Antibody variants against a Clostridium DUF3783 domain-containing protein

The site on this Clostridium DUF3783 domain-containing protein posed a problem of mixed chemistry. A hydrophobic patch between helix and strands lay beside glutamines and residues of both charges, so an antibody Fv had to cover nonpolar surface without stranding polar groups away from water. All structures and binding outcomes here were estimated by computation, and none was measured.

Target sequence: MNILKDRLIIAYGLNDEEIDKLNIKFKDICIKPCVSINENMGEYTLEHILKEESLSDSDTKLPEEKVIIFNGFLGVYLQQAVKKVREVLGAKPILASTTPNSVKMTLHELIDHLVKERQYYQK

Starting Fv: VH: EVQLVQSGAEVKKPGESLKISCKGSGYTSTSNTVGWVRQMPGKGLEWMGIIDEDISEIRYSPSFQGQVTISADKSISTAYLQWSSLKASDTAMYYCARREVDLEKDELKIYWGQGTLVTVSS VL: QSVLTQPPSVSGAPGQRVTISCTGSSSIIGVVEEVHWYQQLPGTAPKLLIYGNNKRASGVPDRFSGSKSGTSASLAITGLQSEDEADYYCQSVNIFLARYVFGGGTKLTVL

Here is the predicted structure of the unmutated complex.
Amino acid sequence: MNILKDRLIIAYGLNDEEIDKLNIKFKDICIKPCVSINENMGEYTLEHILKEESLSDSDTKLPEEKVIIFNGFLGVYLQQAVKKVREVLGAKPILASTTPNSVKMTLHELIDHLVKERQYYQK
Amino acid sequence: EVQLVQSGAEVKKPGESLKISCKGSGYTSTSNTVGWVRQMPGKGLEWMGIIDEDISEIRYSPSFQGQVTISADKSISTAYLQWSSLKASDTAMYYCARREVDLEKDELKIYWGQGTLVTVSS
Amino acid sequence: QSVLTQPPSVSGAPGQRVTISCTGSSSIIGVVEEVHWYQQLPGTAPKLLIYGNNKRASGVPDRFSGSKSGTSASLAITGLQSEDEADYYCQSVNIFLARYVFGGGTKLTVL
């Protein structure tokens, strides 16, 4: 299995400095730079992002949250990935991994779900 | 090699404060998360919360949020669990645990302290 | 009641196979959650047996194995020995939510 080829970090709501910090921090376990998504990509699915497909911008903007989604990080690599993000960005970003179901969701659906899930466990 | 040594047993009265400690040694630097676990007499394990010693980030179980304070002093490799006002229902064994990740061996290790018995009675 | 359900007790004779189940809702044992298993001998701290659903911790004999399917996880012990008599806990781990929920525990008796 070519686990390094599959590893990718997908980031929403991060500025260029934050993306640079992630790229530096992850250099040893993730060759590909982070893929940054913007608030107009609500109709994209994670599958579109992973396949590098382009769609039209959405009129519905994504919420103002920081979200980081790990693809292909398995086992102890996923545990290390979470640690690395928290070391450079703290606890504010919402973290998740891709799943067979989540790759088929639109980013609007997925991010809304993640925000609600965090709010439930924080309160 | 990696060792977690907890402070000794405590006998307290309701309303008293208490701070127990968990001192570690022999760490690698791959993970610095210390968790606290309660075990009431004759009962199962309950997760209380965790602290990341590098960034002093603290996360509590909902059942323990506001009931205890977790803290750490990285300079002496020590995590703490603290009550401002003990209740009889706080009588339990308290464990600390530390997670270590070894990427080269693809291993997760969890080290446990020996436990601190806290008895709260009138 | 715990959100992770384990049988309160199980028993077996030496040499037999026993299993201990750990069941929860899809929000507790879902696709992203990993299940760990711990052994707690009387009067001692817990010890990690299985992590990441099915990986044995260092020094754990291969007669211990773990699995996860749907919203259930299982610990299997083959070749049962008297020293296996202990309490066993599953733990569902969601590292993104920092959620580390234990099951209620299972007392294993070796007859």

Binder residues carry the prefix H: (heavy chain) or L: (light chain), and target residues have no prefix. Numbering is sequential along each chain. Each variant was made from, and compared with, the best design so far, called the template.

1. What H:S31->D + L:F96->V did was boost predicted binding. In CDR-H1, serine had only grazed K83, whereas aspartate formed a salt bridge with it. In CDR-L3, phenylalanine had covered F70, L78, V82, L95, A96 and S97, and the smaller valine kept L78, L95 and A96. Either the charge pair or an easier fit in this hydrophobic patch could have helped. Both mutations entered the template.

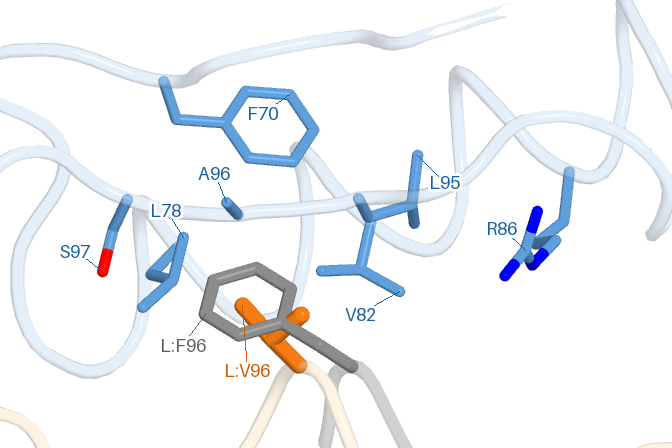
L:F96->V is shown near F70, L78 and L95, with the old side chain gray, the new one orange and target residues blue. These views use one predicted model apiece and draw its polar contacts as dashes; the text goes by what most predictions agree on, which may be fewer bonds.

2. When H:I55->L + H:L103->W + H:L108->E + L:L97->V was assessed, the variant was predicted to bind far less strongly than the template. H:I55 in CDR-H2 had rested on R86 and E87, and H:L103 in CDR-H3 on V76, Y77 and Q80. The other two had been marginal contacts. Tryptophan may have crowded the helix, but the variant could not be placed reliably.

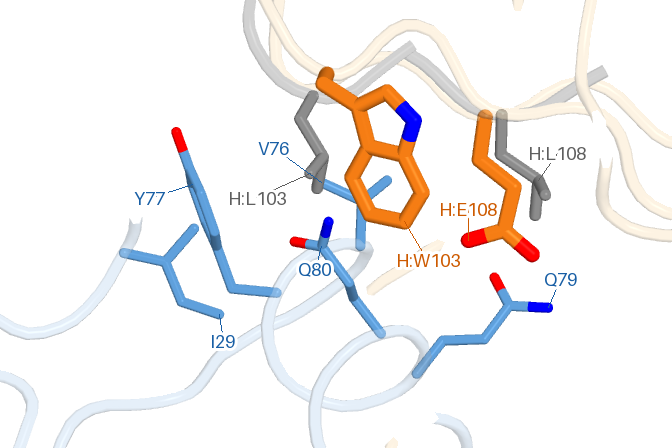
H:L103->W and H:L108->E are shown with target V76, Y77, Q79 and Q80.

3. The mutant H:D54->W + H:V101->H + H:L103->Q + L:V32->Y was classified as sharply reducing predicted affinity. It removed the aspartate paired with K83, replaced two nonpolar residues on V76 with more polar ones, and enlarged a side chain near S97 and T99. No trustworthy complex emerged to show which mattered.

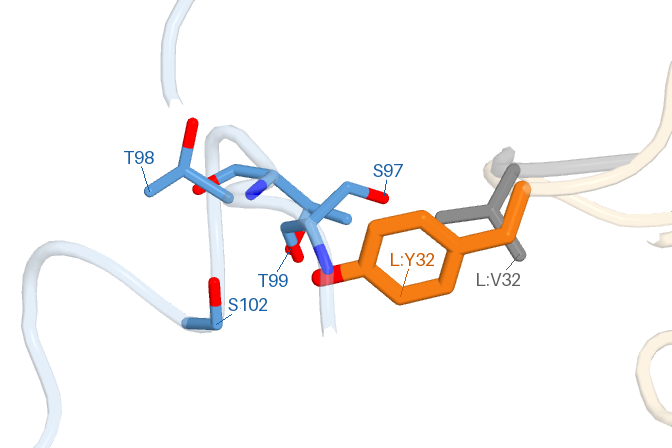
L:V32->Y is shown near target S97 and T99, with the variant laid onto the template's pose.

4. Carrying H:N32->Q + H:I55->D + H:D102->Y + H:E107->M, the binder was expected to bind far worse than the template. Of the replaced residues, only H:I55 had made substantial contact. An aspartate there might have been repelled by E87 despite the neighbouring R86, although the binding geometry was too uncertain to tell.

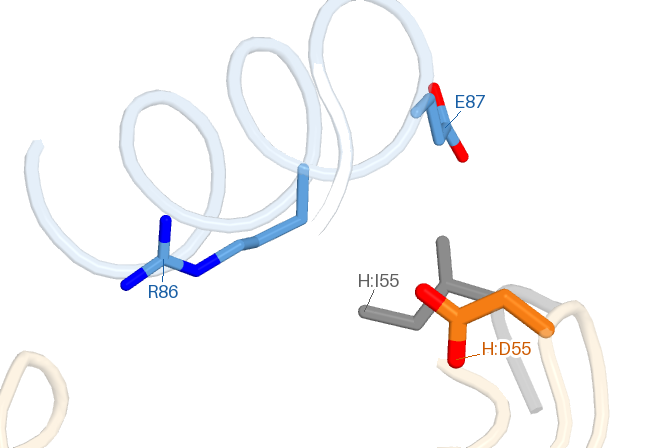
H:I55->D is shown beside target R86 and E87, with the variant laid onto the template's pose.

5. Once H:I55->Y + H:E57->V + H:E107->Y + L:V31->L was introduced, the modelled interaction strengthened. H:Y55 kept the contacts with R86 and E87, whose side chains offer carbon stems for a ring to lie on. H:V57 settled against A91, which glutamate had only brushed. In CDR-L1, L:L31 exchanged T99 for L74 and P100, while H:Y107 found no steady partner. Better nonpolar matching plausibly outweighed the loss of hydrogen bonds to Y77 and G75. This variant became the template.

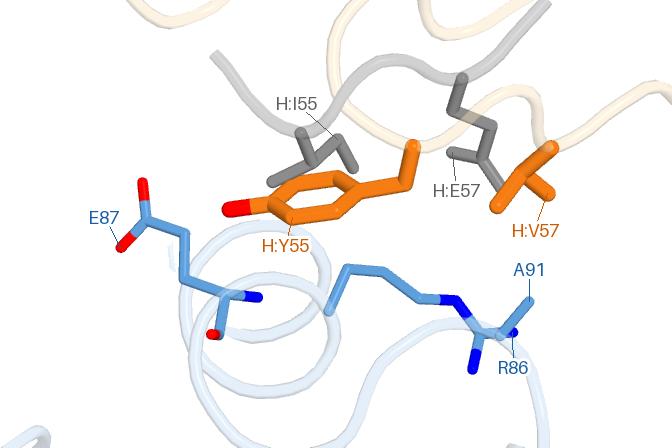
H:I55->Y and H:E57->V are shown with target R86, E87 and A91.

6. The effect of H:V57->Y + H:L103->Q + L:S26->L + L:V96->N was to cut predicted binding severely. The Fv shifted, with H:Y57 on R86 instead of A91 and L:L26 against N101. H:Q103 hydrogen-bonded to Q80 but lost V76, and L:N96 bonded to the L95 backbone but lost F70, L78 and A96. New hydrogen bonds must repay the cost of shedding water, and these probably could not also replace the lost hydrophobic contact.

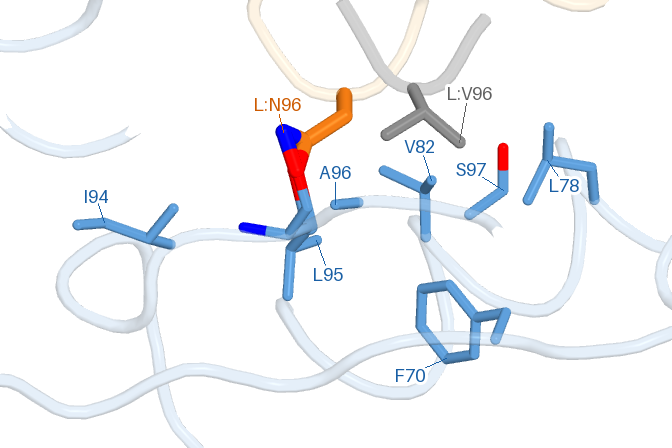
L:V96->N is shown among target F70, L78, L95 and A96.

7. Assessed for binding, the H:L103->I + L:V32->Q variant was computed to be far weaker than the template. The leucine had touched V76 and Q80, and the valine L74 and S97. Isoleucine branches closer to the backbone, and glutamine is longer and more polar than valine. Either might have spoiled the fit, but no dependable structure showed how.

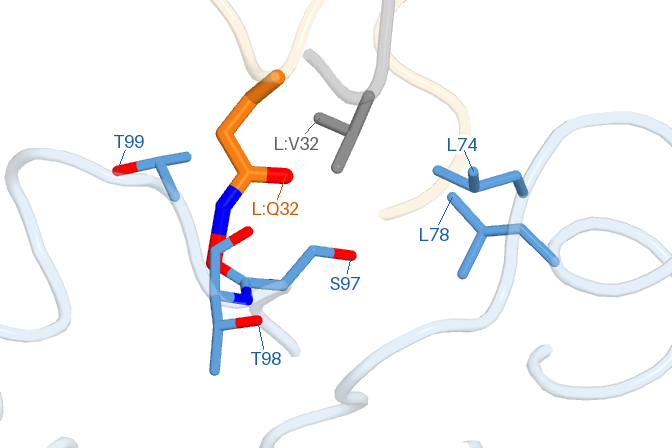
L:V32->Q is shown near target L74, S97 and T99.

8. For the mutant H:L103->T + L:I95->Y, the predicted classification was affinity-enhancing. Threonine kept leucine's contacts with V76 and Q80, added Q79, and hydrogen-bonded to Q80. Its methyl and hydroxyl groups seemed to suit this partly polar helix face. In CDR-L3, L:Y95 retained Q79 but gave up isoleucine's contact with L78. Neither mutation was tested alone, and both passed into the template.

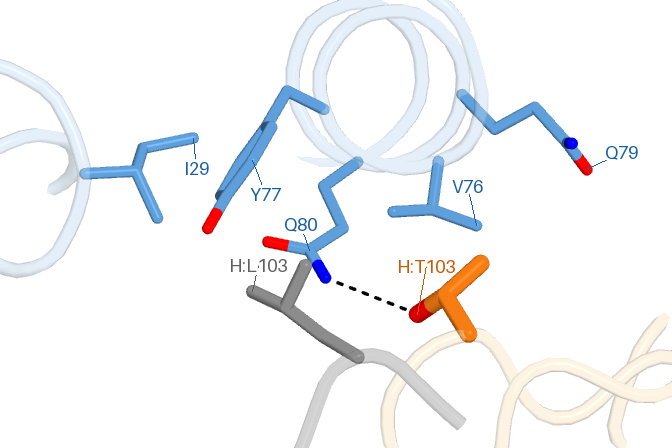
H:L103->T is shown with target V76, Q79 and Q80.

9. Carrying H:T103->L + L:V96->L, the binder was predicted to bind worse than the template. H:L103 touched Y77 but lost Q79 and the hydrogen bond to Q80, while L:L96 traded L78 for S97. The pose shifted, and contacts with Y121 and P100 were lost elsewhere, suggesting that the larger side chains had disturbed the seating of the Fv.

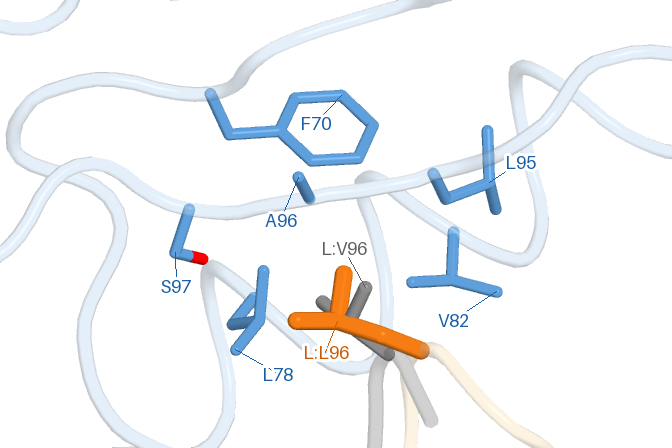
L:V96->L is shown with target F70, L78, L95 and S97.

10. Once H:Y55->R + L:V96->Y was introduced, the predicted interaction weakened greatly. The arginine replaced a ring that had lain against E87 and the positively charged R86, and the tyrosine brought bulk and a hydroxyl to valine's hydrophobic patch. Repulsion and crowding were both possible, but the complex could not be modelled with confidence.

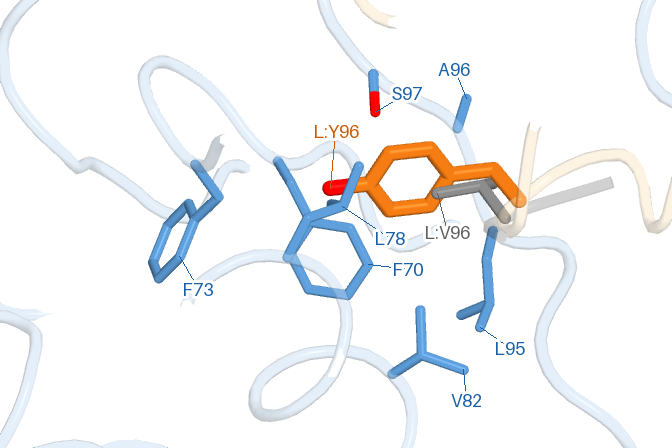
L:V96->Y is shown near target F70, F73 and L78, with the variant laid onto the template's pose.

11. What H:Y55->I + L:V96->L did was greatly reduce predicted binding. Isoleucine still touched R86 and E87, and leucine again swapped L78 for S97. Elsewhere, H:T103 lost its hydrogen bond and L:V32 left S97. H:D31 and H:D52 gained salt bridges to K83, so extra charge pairs were evidently not enough to compensate.

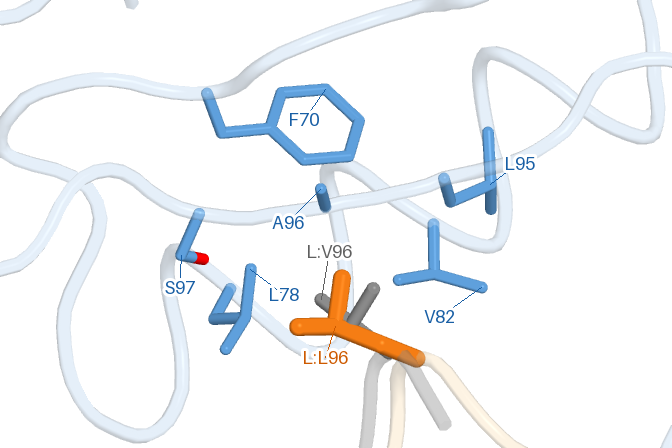
L:V96->L is shown beside target L78, A96 and S97.

12. When H:Y55->I + H:T103->L + L:E33->A + L:L97->Y was assessed, its computed binding fell far below the template's. H:I55 added K83, H:L103 made a backbone hydrogen bond to Y77 in place of the bond to Q80, and L:A33 stayed out of contact. L:Y97 reached E117, R118 and Y121, where leucine had only skimmed E117. However, the Fv moved, separating L:L31 from P100, L:V96 from F70 and H:P62 from Y121, which may have cost more than was gained.

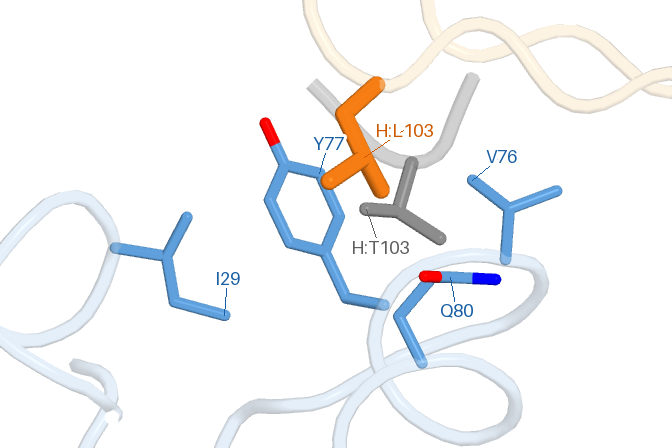
H:T103->L is shown near target V76, Y77 and Q80, with the old binder laid onto the new pose.

13. The mutant H:Y107->E + L:V96->L was classified as affinity-reducing in the prediction. Glutamate brushed V76, where tyrosine had made no steady contact, and leucine once more took S97 in place of L78. The pose changed, and the likely costs were the Q80 hydrogen bond, the contact of H:Y55 with R86 and that of L:L31 with P100.

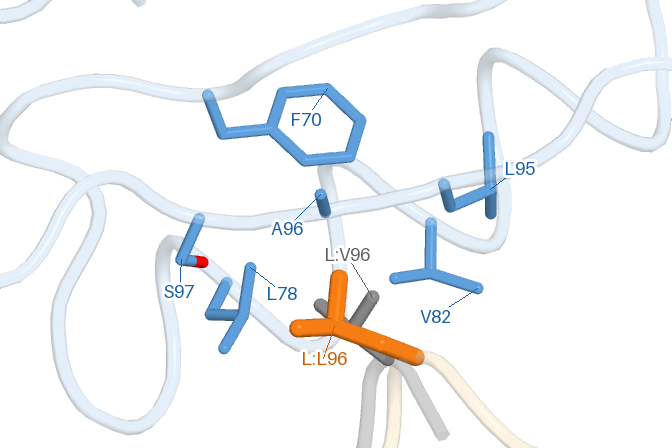
L:V96->L is shown among target F70, L78, V82 and S97.

14. Carrying H:Y107->E + L:L31->V, the binder was expected to bind far worse than the template. L:L31 had spanned L4, L74 and P100, but the shorter valine reached only P100. Glutamate again just grazed V76. Lost hydrophobic reach was a reasonable explanation, although the added charge could also have contributed.

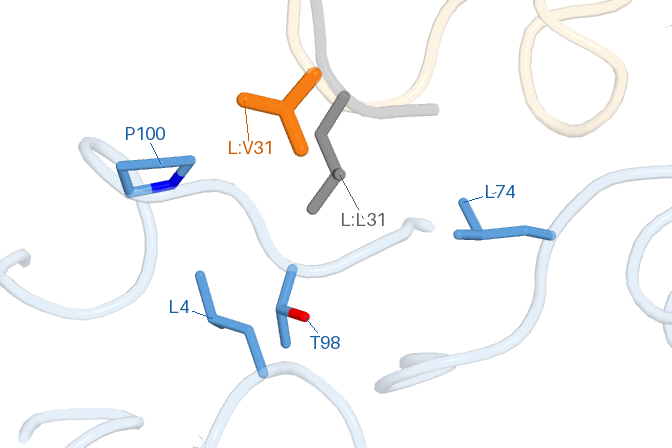
L:L31->V is shown with target L4, L74 and P100.

15. Once H:R99->T + L:S26->G was introduced, the modelled interaction weakened sharply. Threonine, like arginine, scarcely met Q79, and glycine lost only a faint contact with N101. The contacts did not explain this result. An effect on loop shape or flexibility was possible.

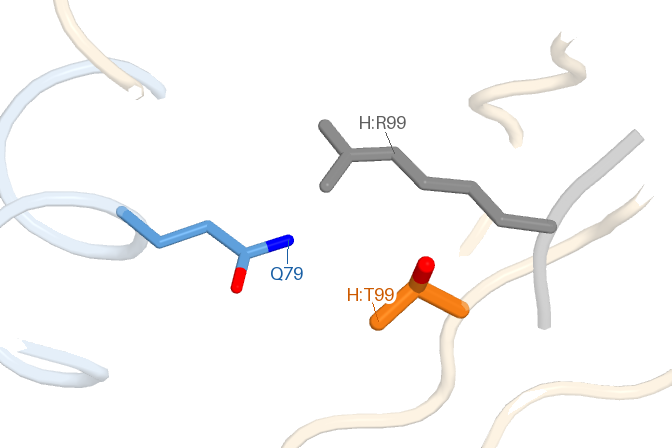
H:R99->T is shown beside target Q79.

16. The effect of L:V96->L + L:L97->Y was a large drop in predicted binding. L:L96 kept all of valine's partners and added S97, while L:Y97 turned a glancing contact with E117 into a hydrogen bond. These apparent gains left the drop unexplained.

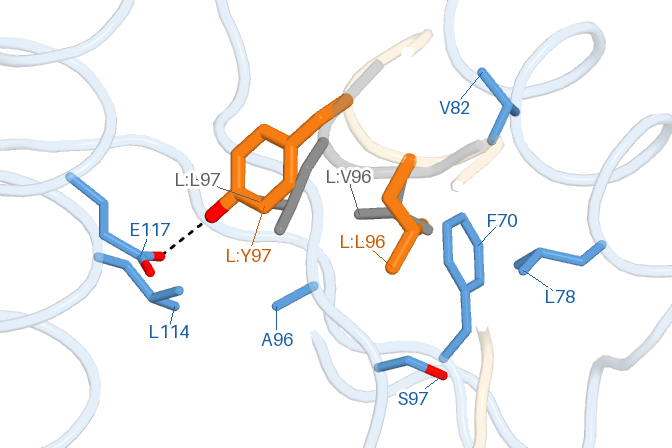
L:V96->L and L:L97->Y are shown with target F70, L78, S97 and E117.

17. On assessment, the H:Y55->W + H:R99->S + H:T103->W + L:V32->S variant was predicted to bind far less strongly than the template. It removed the threonine bonded to Q80 and the valine on S97, enlarged the ring beside R86, and shortened the arginine near Q79. Excess bulk may have hurt, but no reliable placement was found.

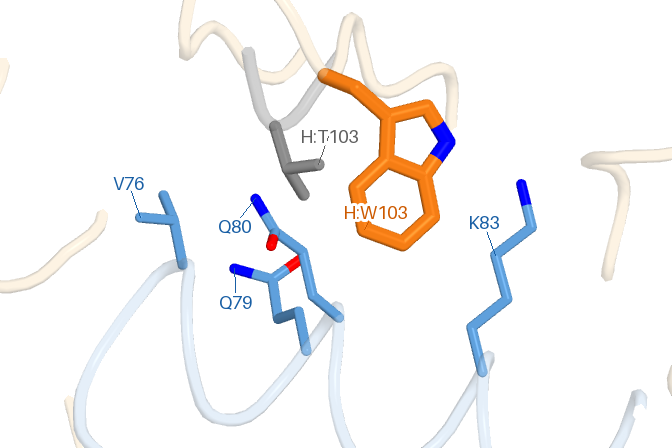
H:T103->W is shown near target V76, Q79 and Q80, with the variant laid onto the template's pose.

The best design overall was variant 8, with a confidently modelled interface and far better predicted binding than the start. It carried H:S31->D + H:I55->Y + H:E57->V + H:L103->T + H:E107->Y + L:V31->L + L:I95->Y + L:F96->V.

Final Fv: VH: EVQLVQSGAEVKKPGESLKISCKGSGYTSTDNTVGWVRQMPGKGLEWMGIIDEDYSVIRYSPSFQGQVTISADKSISTAYLQWSSLKASDTAMYYCARREVDTEKDYLKIYWGQGTLVTVSS VL: QSVLTQPPSVSGAPGQRVTISCTGSSSIIGLVEEVHWYQQLPGTAPKLLIYGNNKRASGVPDRFSGSKSGTSASLAITGLQSEDEADYYCQSVNYVLARYVFGGGTKLTVL

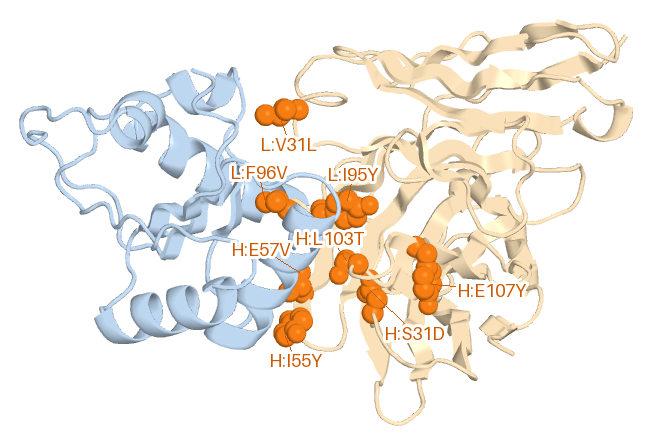
The whole final complex is shown with the target pale blue, the binder pale orange and the side chains that differ from the start as orange spheres.

Because mutations always came in groups, the preferences at single positions remained inferences. In the light chain, the predictions favored a compact nonpolar residue, L:V96, against F70, L78, L95 and A96, and a longer one, L:L31, across L4, L74 and P100. L:V32 on S97 and L:Y95 on Q79 supported them. In the heavy chain, they favored a small hydrogen-bonding residue, H:T103, at Q80, an aromatic H:Y55 along R86 and E87, and a small nonpolar H:V57 on A91. H:R59, H:Y60 and H:P62 covered the target's end, from Y121 to K123.

The predictions disfavored combinations that made L:V96 larger or polar, put tryptophan or leucine in place of H:T103, charged heavy position 55, shortened L:L31, or replaced L:V32 or H:R99. Overall, they favored side chains sized to keep both chains seated together over extra salt bridges or hydrogen bonds gained at the expense of that fit.